Designing a minibinder against prefoldin subunit beta

Our target was prefoldin subunit beta from Candidatus Bathyarchaeota: MGAGCLRGRTMSNVQLPPNIQERLARLQQLQSTLQSLLLQKQRLDLELNETERALKTLEGVSSETKVYRSVGAILVEKKRDELVKELTERKEFLEMRSKVIEKQEKKTRERLTSLQRTLQKELSQGAAPGGP

The starting minibinder was: GDEEIEEQLEAVEEVADKGDEAWAVLVIPKDKKTAKKMLKIALRFLRKAIKNGGSPARIAVLILAIKLAIEELREQ

The two are predicted to dock like this:
């Protein structure tokens, strides 16, 4: 007697249909991609926070005031205006990267949601293990 | 005020343990009163770092900030 289990019964010794296996693999791939994007976003948010704090510190500082950039345990003297320009360019770069990551995250979440709905329908419609 | 000085020193101390892509800035005030305030706060940060077993990098950058504040005060 075949072990072709029907849904709603005991699932021992049942192998999922190839199309369901493929969709589950894709689901796992999308979840991994989303995790990577969230880690990149977290790192980027930290870099933006550092850049914004540095710019805030330079607000209202005259060009005559001695300013230093920290590089590890070293303090390097910089002209105030030069440092503001460098930090502003860095902020703009990080903001652009943030927008790209947010778009990728949104797209990945939409694909994940769509795939989850497809799997739910297929599993609910009695896609029997061992089907075509 | 004191909060701005503390934020700068906290940022510089934090970056000391990070790699070359991290950013913090330190402003050495020309105003004598403010420079003295920074010196006092930096000394407090140094004592705290030593007491709490702060990293060599954190201690080194605080010592440098103190030296720079003293140099500015002496130039006045």
């Amino acid at each position: 007697m075949g072990a072709g289990c029907l849904r709603g019964r005991t699932m021992s010794n049942v192998q999922l249909p190839p199309n369901i296996q493929e969709r589950l693999a894709r689901l796992q791939q999308l979840q991994s991609t989303l995790q990577s994007l969230l880690l990149q976003k977290q790192r980027l948010d930290l870099e933006l926070n550092e850049t914004e704090r540095a710019l805030k510190t330079l607000e209202g500082v005259s060009s005559e005031t001695k300013v230093y950039r920290s590089v590890g345990a070293i303090l390097v003297e910089k002209k105030r205006d030069e440092l503001v320009k460098e930090l502003t360019e860095r902020k703009e770069f990080l903001e652009m990267r943030s927008k790209v990551i947010e778009k990728q995250e949104k797209k990945t979440r939409e694909r994940l949601t769509s795939l989850q709905r497809t799997l739910q329908k297929e599993l609910s419609q009695g896609a029997a293990p061992g089907g075509p | 005020g004191d909060e701005e000085i503390e934020e700068q020193l906290e940022a510089v101390e934090e970056v000391a343990d990070k790699g070359d892509e991290a950013w913090a800035v330190l402003v050495i005030p020309k105003d004598k009163k403010t420079a003295k305030k920074m010196l006092k706060i930096a000394l407090r940060f140094l004592r705290k770092a030593i007491k709490n077993g702060g990293s060599p990098a954190r201690i080194a950058v605080l010592i440098l900030a103190i030296k720079l504040a003293i140099e500015e005060l002496r130039e006045q």

All the structures and effects on binding that follow came from computer prediction, and none was measured in a laboratory.

We began with K18R+V61I, and the predicted effect on binding was an improvement. In the binder's first helix, Lys18 had formed a salt bridge with the target's Glu50, and arginine preserved it. In the third helix, isoleucine took over from valine against the target's Ala73 and Leu75, while the binder's Leu64 eased away from Leu75. Arginine's broader charged group may have suited the glutamate, or the extra carbon at position 61 may have filled the nonpolar patch better. Both substitutions were carried forward.

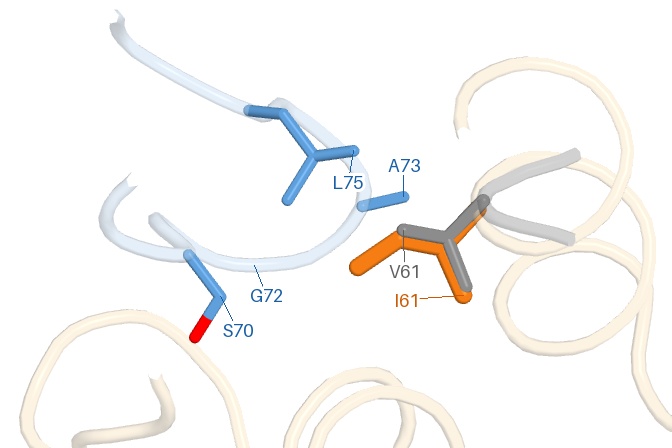
V61I beside the target's Ala73 and Leu75, with the old side chain in gray, the new one in orange and target residues in blue. These views use one predicted model apiece and draw its polar contacts as dashes; the text follows the consensus of the predictions, so the two can differ.

When A24L+V25M was introduced into the best design so far, predicted binding was greatly weakened. Both positions lay in a binder strand that paired with a strand of the target. Ala24 had hydrogen-bonded through its backbone to the target's Ser70, and Val25 had nestled against Ala54, Thr57 and Leu58 on a target helix. The variant could not be placed reliably, so there were no new contacts to read. The larger side chains plausibly crowded the pairing, and both were discarded.

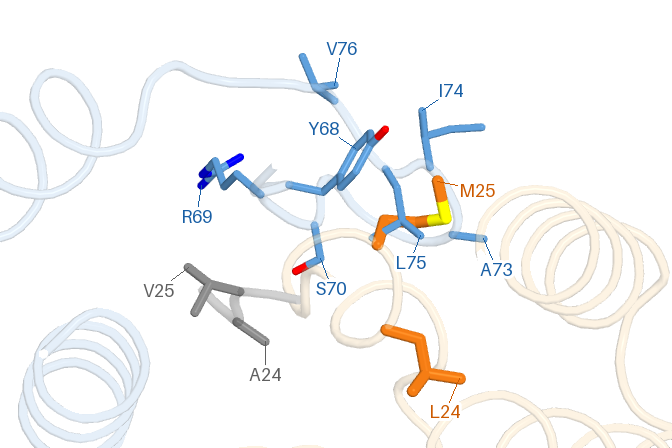
A24L+V25M laid onto the earlier design's pose, near the target's Tyr68, Arg69, Ser70 and Leu75.

So, Q8Y+A11Y+L64W versus the best design so far: the variant was predicted to bind far more weakly. The binder's Gln8 and Ala11 had rested on the target's Thr57 and Arg53, respectively, and its Leu64 had grazed target residues Ala73 to Leu75. With aromatic rings at all three positions, no dependable complex emerged. At least one ring may have been too bulky for its site, and the set was dropped.

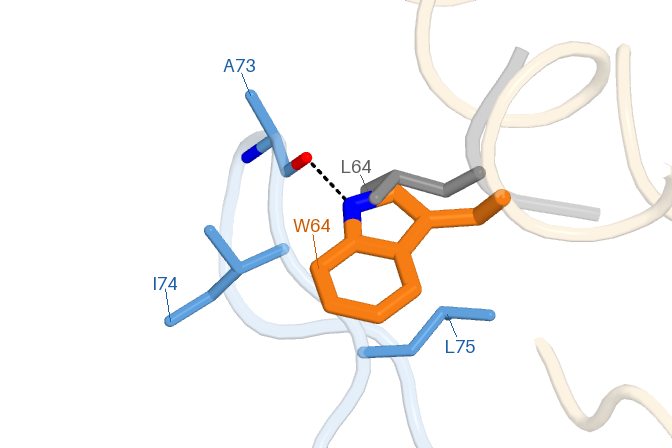
L64W with the target's Ala73, Ile74 and Leu75.

A11G+A24T was computed to be unfavorable for binding. Glycine at binder position 11 gave up the contact with the target's Arg53. The binder's Thr24 still paired backbone to backbone with the target's Ser70, but lacked alanine's additional hydrogen bond to that residue. New contacts elsewhere, including the binder's Trp23 against the target's Glu86, did not compensate. Glycine tends to loosen a helix and threonine needs more room than alanine, so either could have been responsible. Neither was kept.

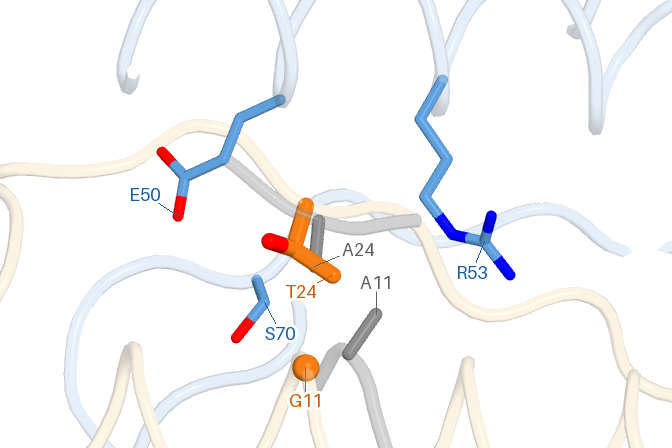
A11G+A24T with the target's Glu50, Arg53 and Ser70.

Next came D20P+E72A: a predicted improvement. In the loop before the binder's strand, Asp20 had only skimmed the target, whereas Pro20 made a backbone hydrogen bond to the target's Arg69. Alanine at binder position 72 removed a salt bridge to the target's Lys66, which was apparently dispensable. Proline restricts the backbone and may have steadied the loop, although it was not tried alone. Both substitutions stayed.

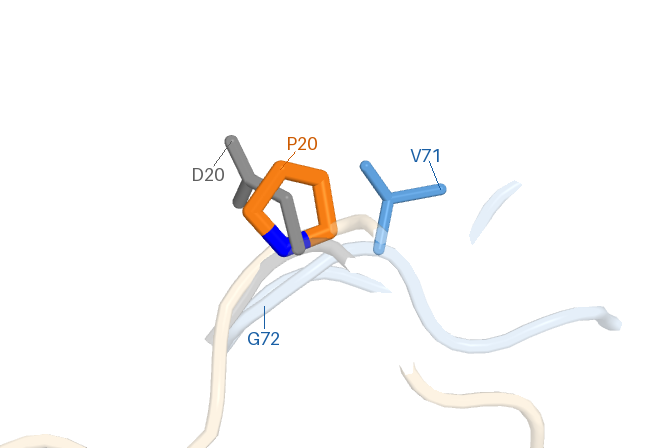
D20P beside the target's Val71 and Gly72.

When E7D+A60K was introduced, modelled binding was left essentially unchanged. The binder's Glu7 had had no lasting partner, while Asp7 made a backbone hydrogen bond with the target's Arg53, which also gained a salt bridge from the binder's Glu10. In the third helix, Lys60 leaned on the target's Ala73 more fully than alanine had. These added contacts brought no evident benefit, and the best design so far stood.

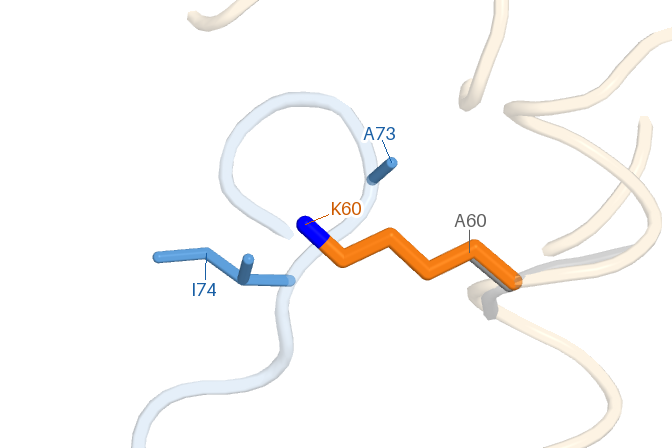
A60K beside the target's Ala73 and Ile74.

Then Q8R+V25L+L26F versus the best design so far: much weaker predicted binding. The binder's Gln8 and Val25 had both touched the target's Thr57, and its Leu26 had paired with the backbone of the target's Tyr68. The variant found no trustworthy position on the target and was set aside. Once again, enlarging strand residues, Val25 among them, accompanied a large loss. That suggested a tight fit, without singling out any one substitution.

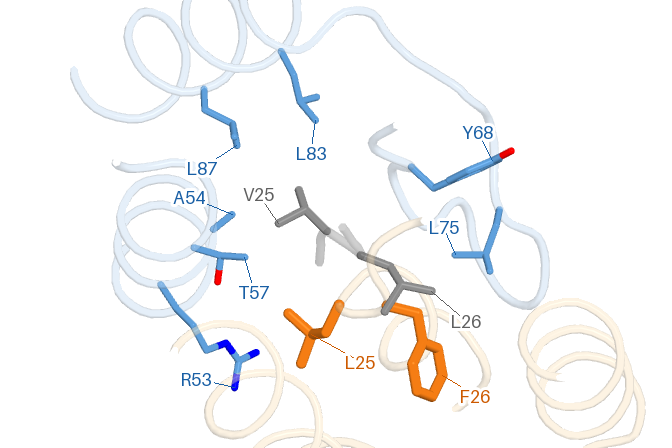
V25L+L26F superimposed on the earlier design's pose, with the target's Ala54, Thr57, Tyr68 and Leu75.

V12I+A22G+K37R was favorable for predicted binding. In the binder's first helix, Ile12 just reached the target's Ser70, where valine had made no consistent contact. In the loop, Gly22 replaced alanine's glancing contacts with a backbone hydrogen bond to the target's Arg69, though neighboring Glu21 lost its bond to the target's Arg90. Position 37, in the second helix, had no regular target partner before or after. Glycine's flexibility may have helped the loop settle, but the gain belonged to the set, and all three went forward.

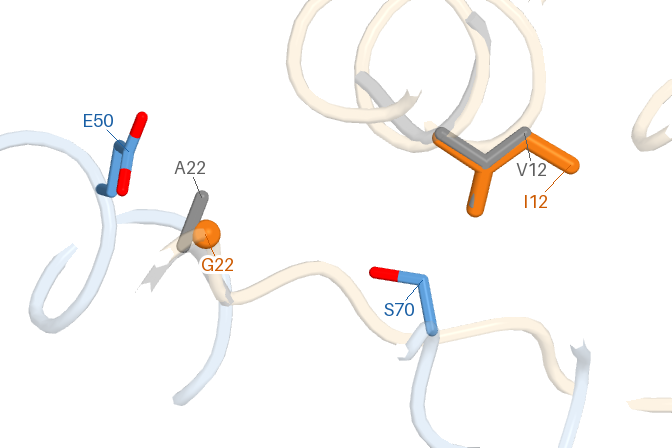
V12I+A22G with the target's Glu50 and Ser70.

For A16T+E75Q, the prediction was a wash. Threonine at binder position 16 brushed the target's Gly72 and Ala73 just as alanine had. Glutamine at position 75 gave up the salt bridge to the target's Lys66, and the binder's Ile28 came to rest against that lysine. Here too, a charge pair with Lys66 seemed to matter little. The variant was not adopted.

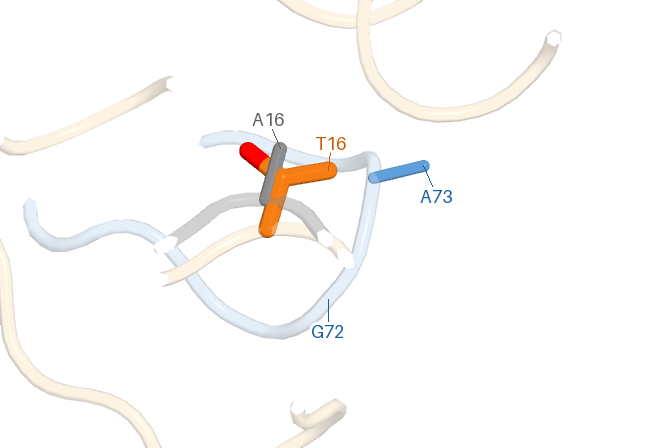
A16T beside the target's Gly72 and Ala73.

When V15K+I28A went into the best design so far, computed binding was weakened. The binder's Val15 had lain against the target's Glu50, and lysine formed a salt bridge there. Just past the binder's strand, Ala28 held the backbone bond to the target's Lys66 and touched that residue, but lost isoleucine's packing with the target's Tyr68. The binder's Trp23 also lost contact with the target's Leu83 and its hydrogen bond to Glu50. The new charge pair may have been poor compensation for these losses, and both substitutions were dropped.

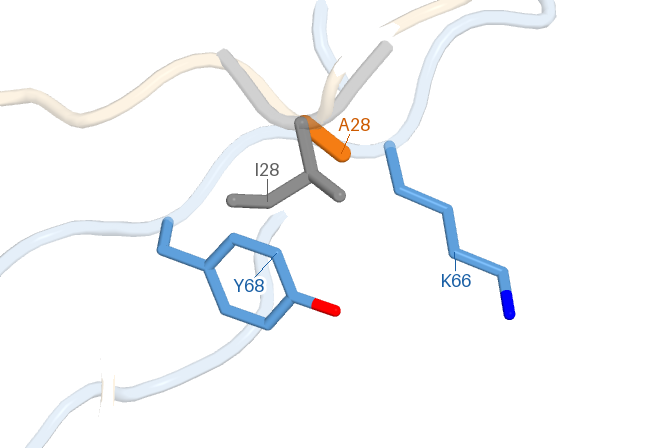
I28A with the target's Lys66 and Tyr68.

So, V15N+L26I+L68S against the best design so far: the variant was expected to bind far more weakly. The binder's Asn15 exchanged valine's contact with the target's Glu50 for hydrogen bonds to Ser70, and its Ile26 retained the backbone pairing with the target's Tyr68. In the third helix, Leu68 had covered the target's Tyr68 and Leu75, which serine scarcely reached. Losing that hydrophobic cover was a reasonable explanation, though the other substitutions could have contributed. None was retained.

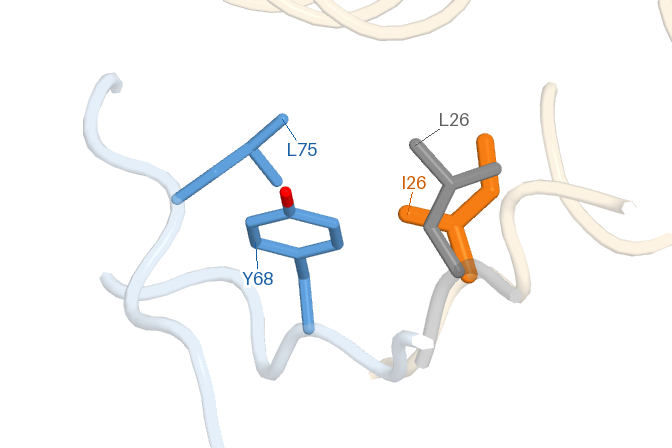
L26I with the target's Tyr68 and Leu75.

V15A+A72Q was predicted to favor binding. Alanine at binder position 15 touched the target's Glu50 more lightly than valine had, and the binder's Gln72 came just within reach of the target's Lys66. Elsewhere, the binder's Arg18 settled against Glu50 and its Leu26 against the target's Leu75, while its Gly22 and Val25 let go of the target's Arg69 and Leu83, respectively. Perhaps the smaller residue at position 15 made room for Arg18, although glutamine may also have helped. Both were carried forward.

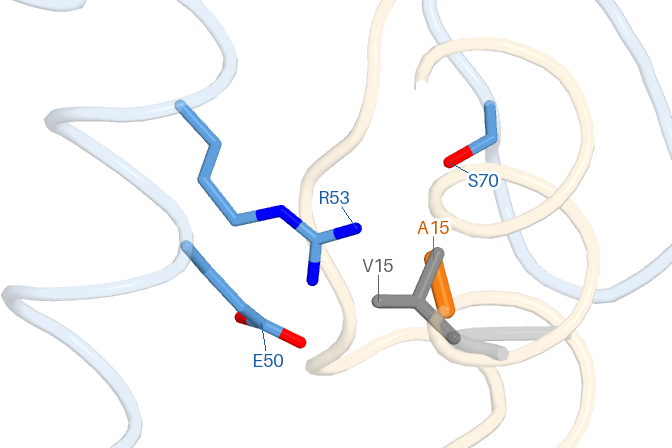
V15A with the target's Glu50, Arg53 and Ser70.

Next was A16L+I61T: a predicted impairment. The binder's Leu16 pressed against the target's Gly72 and Ala73, which alanine had only grazed. Its Thr61 still touched the target's Leu75, but traded isoleucine's packing against Ala73 for a hydrogen bond to that residue's backbone. The binder's Leu26 and Leu64 also came away from the target's Leu75 and Ile74, respectively. This patch may have preferred a nonpolar partner, or Leu16 may have nudged its surroundings apart. The pair was rejected.

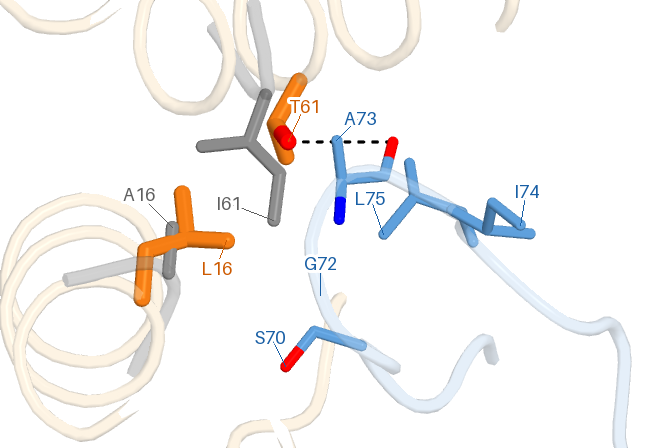
A16L+I61T with the target's Gly72, Ala73, Ile74 and Leu75.

When R18M+G22A was introduced, predicted binding fell sharply. The binder's Arg18 had lain along the target's Leu46 and formed a salt bridge with Glu50, whereas uncharged methionine held no stable contact. Ala22, like glycine before it, touched the target only lightly. The salt bridge from the binder's Glu14 to the target's Arg53 disappeared as well. Because earlier designs had tolerated Ala22, the missing arginine was the likelier cause. Neither substitution stayed.

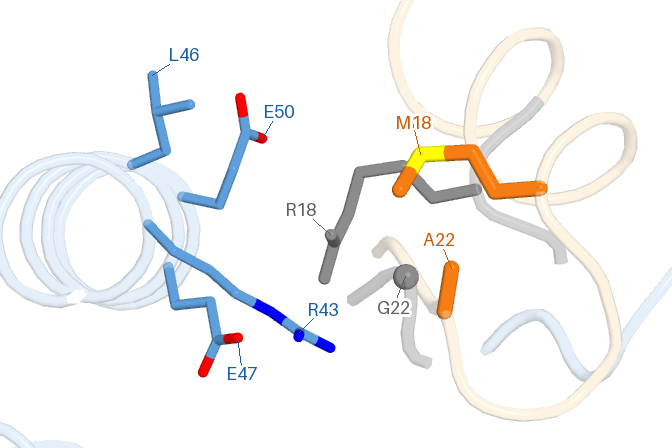
R18M+G22A with the target's Arg43, Leu46, Glu47 and Glu50.

Then E14R+A24S versus the best design so far: the variant was modelled as the weaker binder. The binder's Ser24 preserved alanine's hydrogen bonds with the target's Ser70. At binder position 14, however, a glutamate paired with the target's Arg53 became a positive charge close to it. This new arginine bridged to the target's Glu50, and the binder's Arg18 switched to the target's Glu47. Repulsion and reshuffled charge pairs probably contributed, and the variant was set aside.

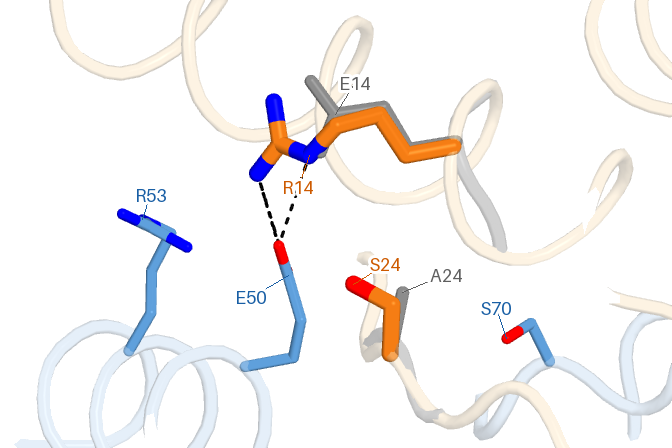
E14R+A24S with the target's Glu50, Arg53 and Ser70.

P20S+L68D was unfavorable for computed binding. Serine at binder position 20 made only faint contacts, as proline did by this stage. The binder's Asp68 stayed against the target's Tyr68 and hydrogen-bonded to it, but the target's Leu75 lost contact with both this position and the binder's Leu26. As with L68S, a polar residue seemed a poor replacement for leucine, though a looser loop could also have played a part. Both substitutions were dropped.

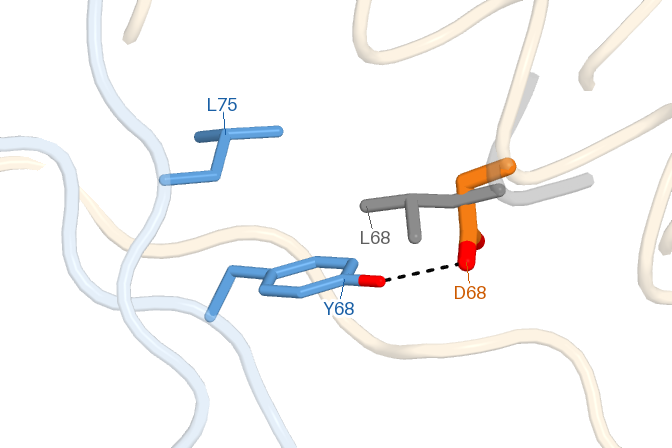
L68D with the target's Tyr68 and Leu75.

The best design overall therefore carried V12I+V15A+K18R+D20P+A22G+K37R+V61I+E72Q. It was predicted to bind far better than the starting design, with a confidently modelled interface.

Its sequence was: GDEEIEEQLEAIEEAADRGPEGWAVLVIPKDKKTAKRMLKIALRFLRKAIKNGGSPARIAILILAIKLAIEQLREQ

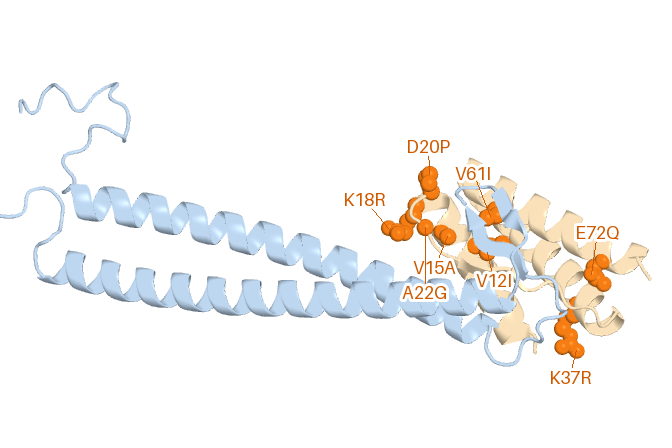
The whole final complex, with the target in pale blue, the binder in pale orange and side chains that differ from the start as orange spheres.

So what did this target want from a binder? Since substitutions always came in groups, the preferences at individual positions remained inferences. The predictions favored a binder segment whose Ala24, Leu26 and Ile28 paired with the backbone of the target's Ser70, Tyr68 and Lys66, with a small side chain at position 24. Hydrophobic residues surrounded that pairing. The binder's Trp23, which was never varied, lay against the target's Arg69, Leu83, Leu87 and Arg90, and its Val25 against Ala54, Thr57 and Leu58. From the binder's third helix, Ile61 and Leu68 covered the target's Ala73, Leu75 and Tyr68.

Along the binder's first helix, the predictions favored complementary charges, with Glu14 facing the target's Arg53 and Arg18 facing its Glu50, and a small nonpolar residue at position 15. Proline at 20 and glycine at 22 accompanied gains in the loop, while salt bridges to the target's Lys66 appeared individually expendable. The predictions went against variants that enlarged the strand's side chains, put aromatic rings at positions 8, 11 and 64 together, trimmed Ile28, reversed the charge at 14 or removed it at 18. They also went against those with polar residues at 61 or 68, even when a new hydrogen bond came in return.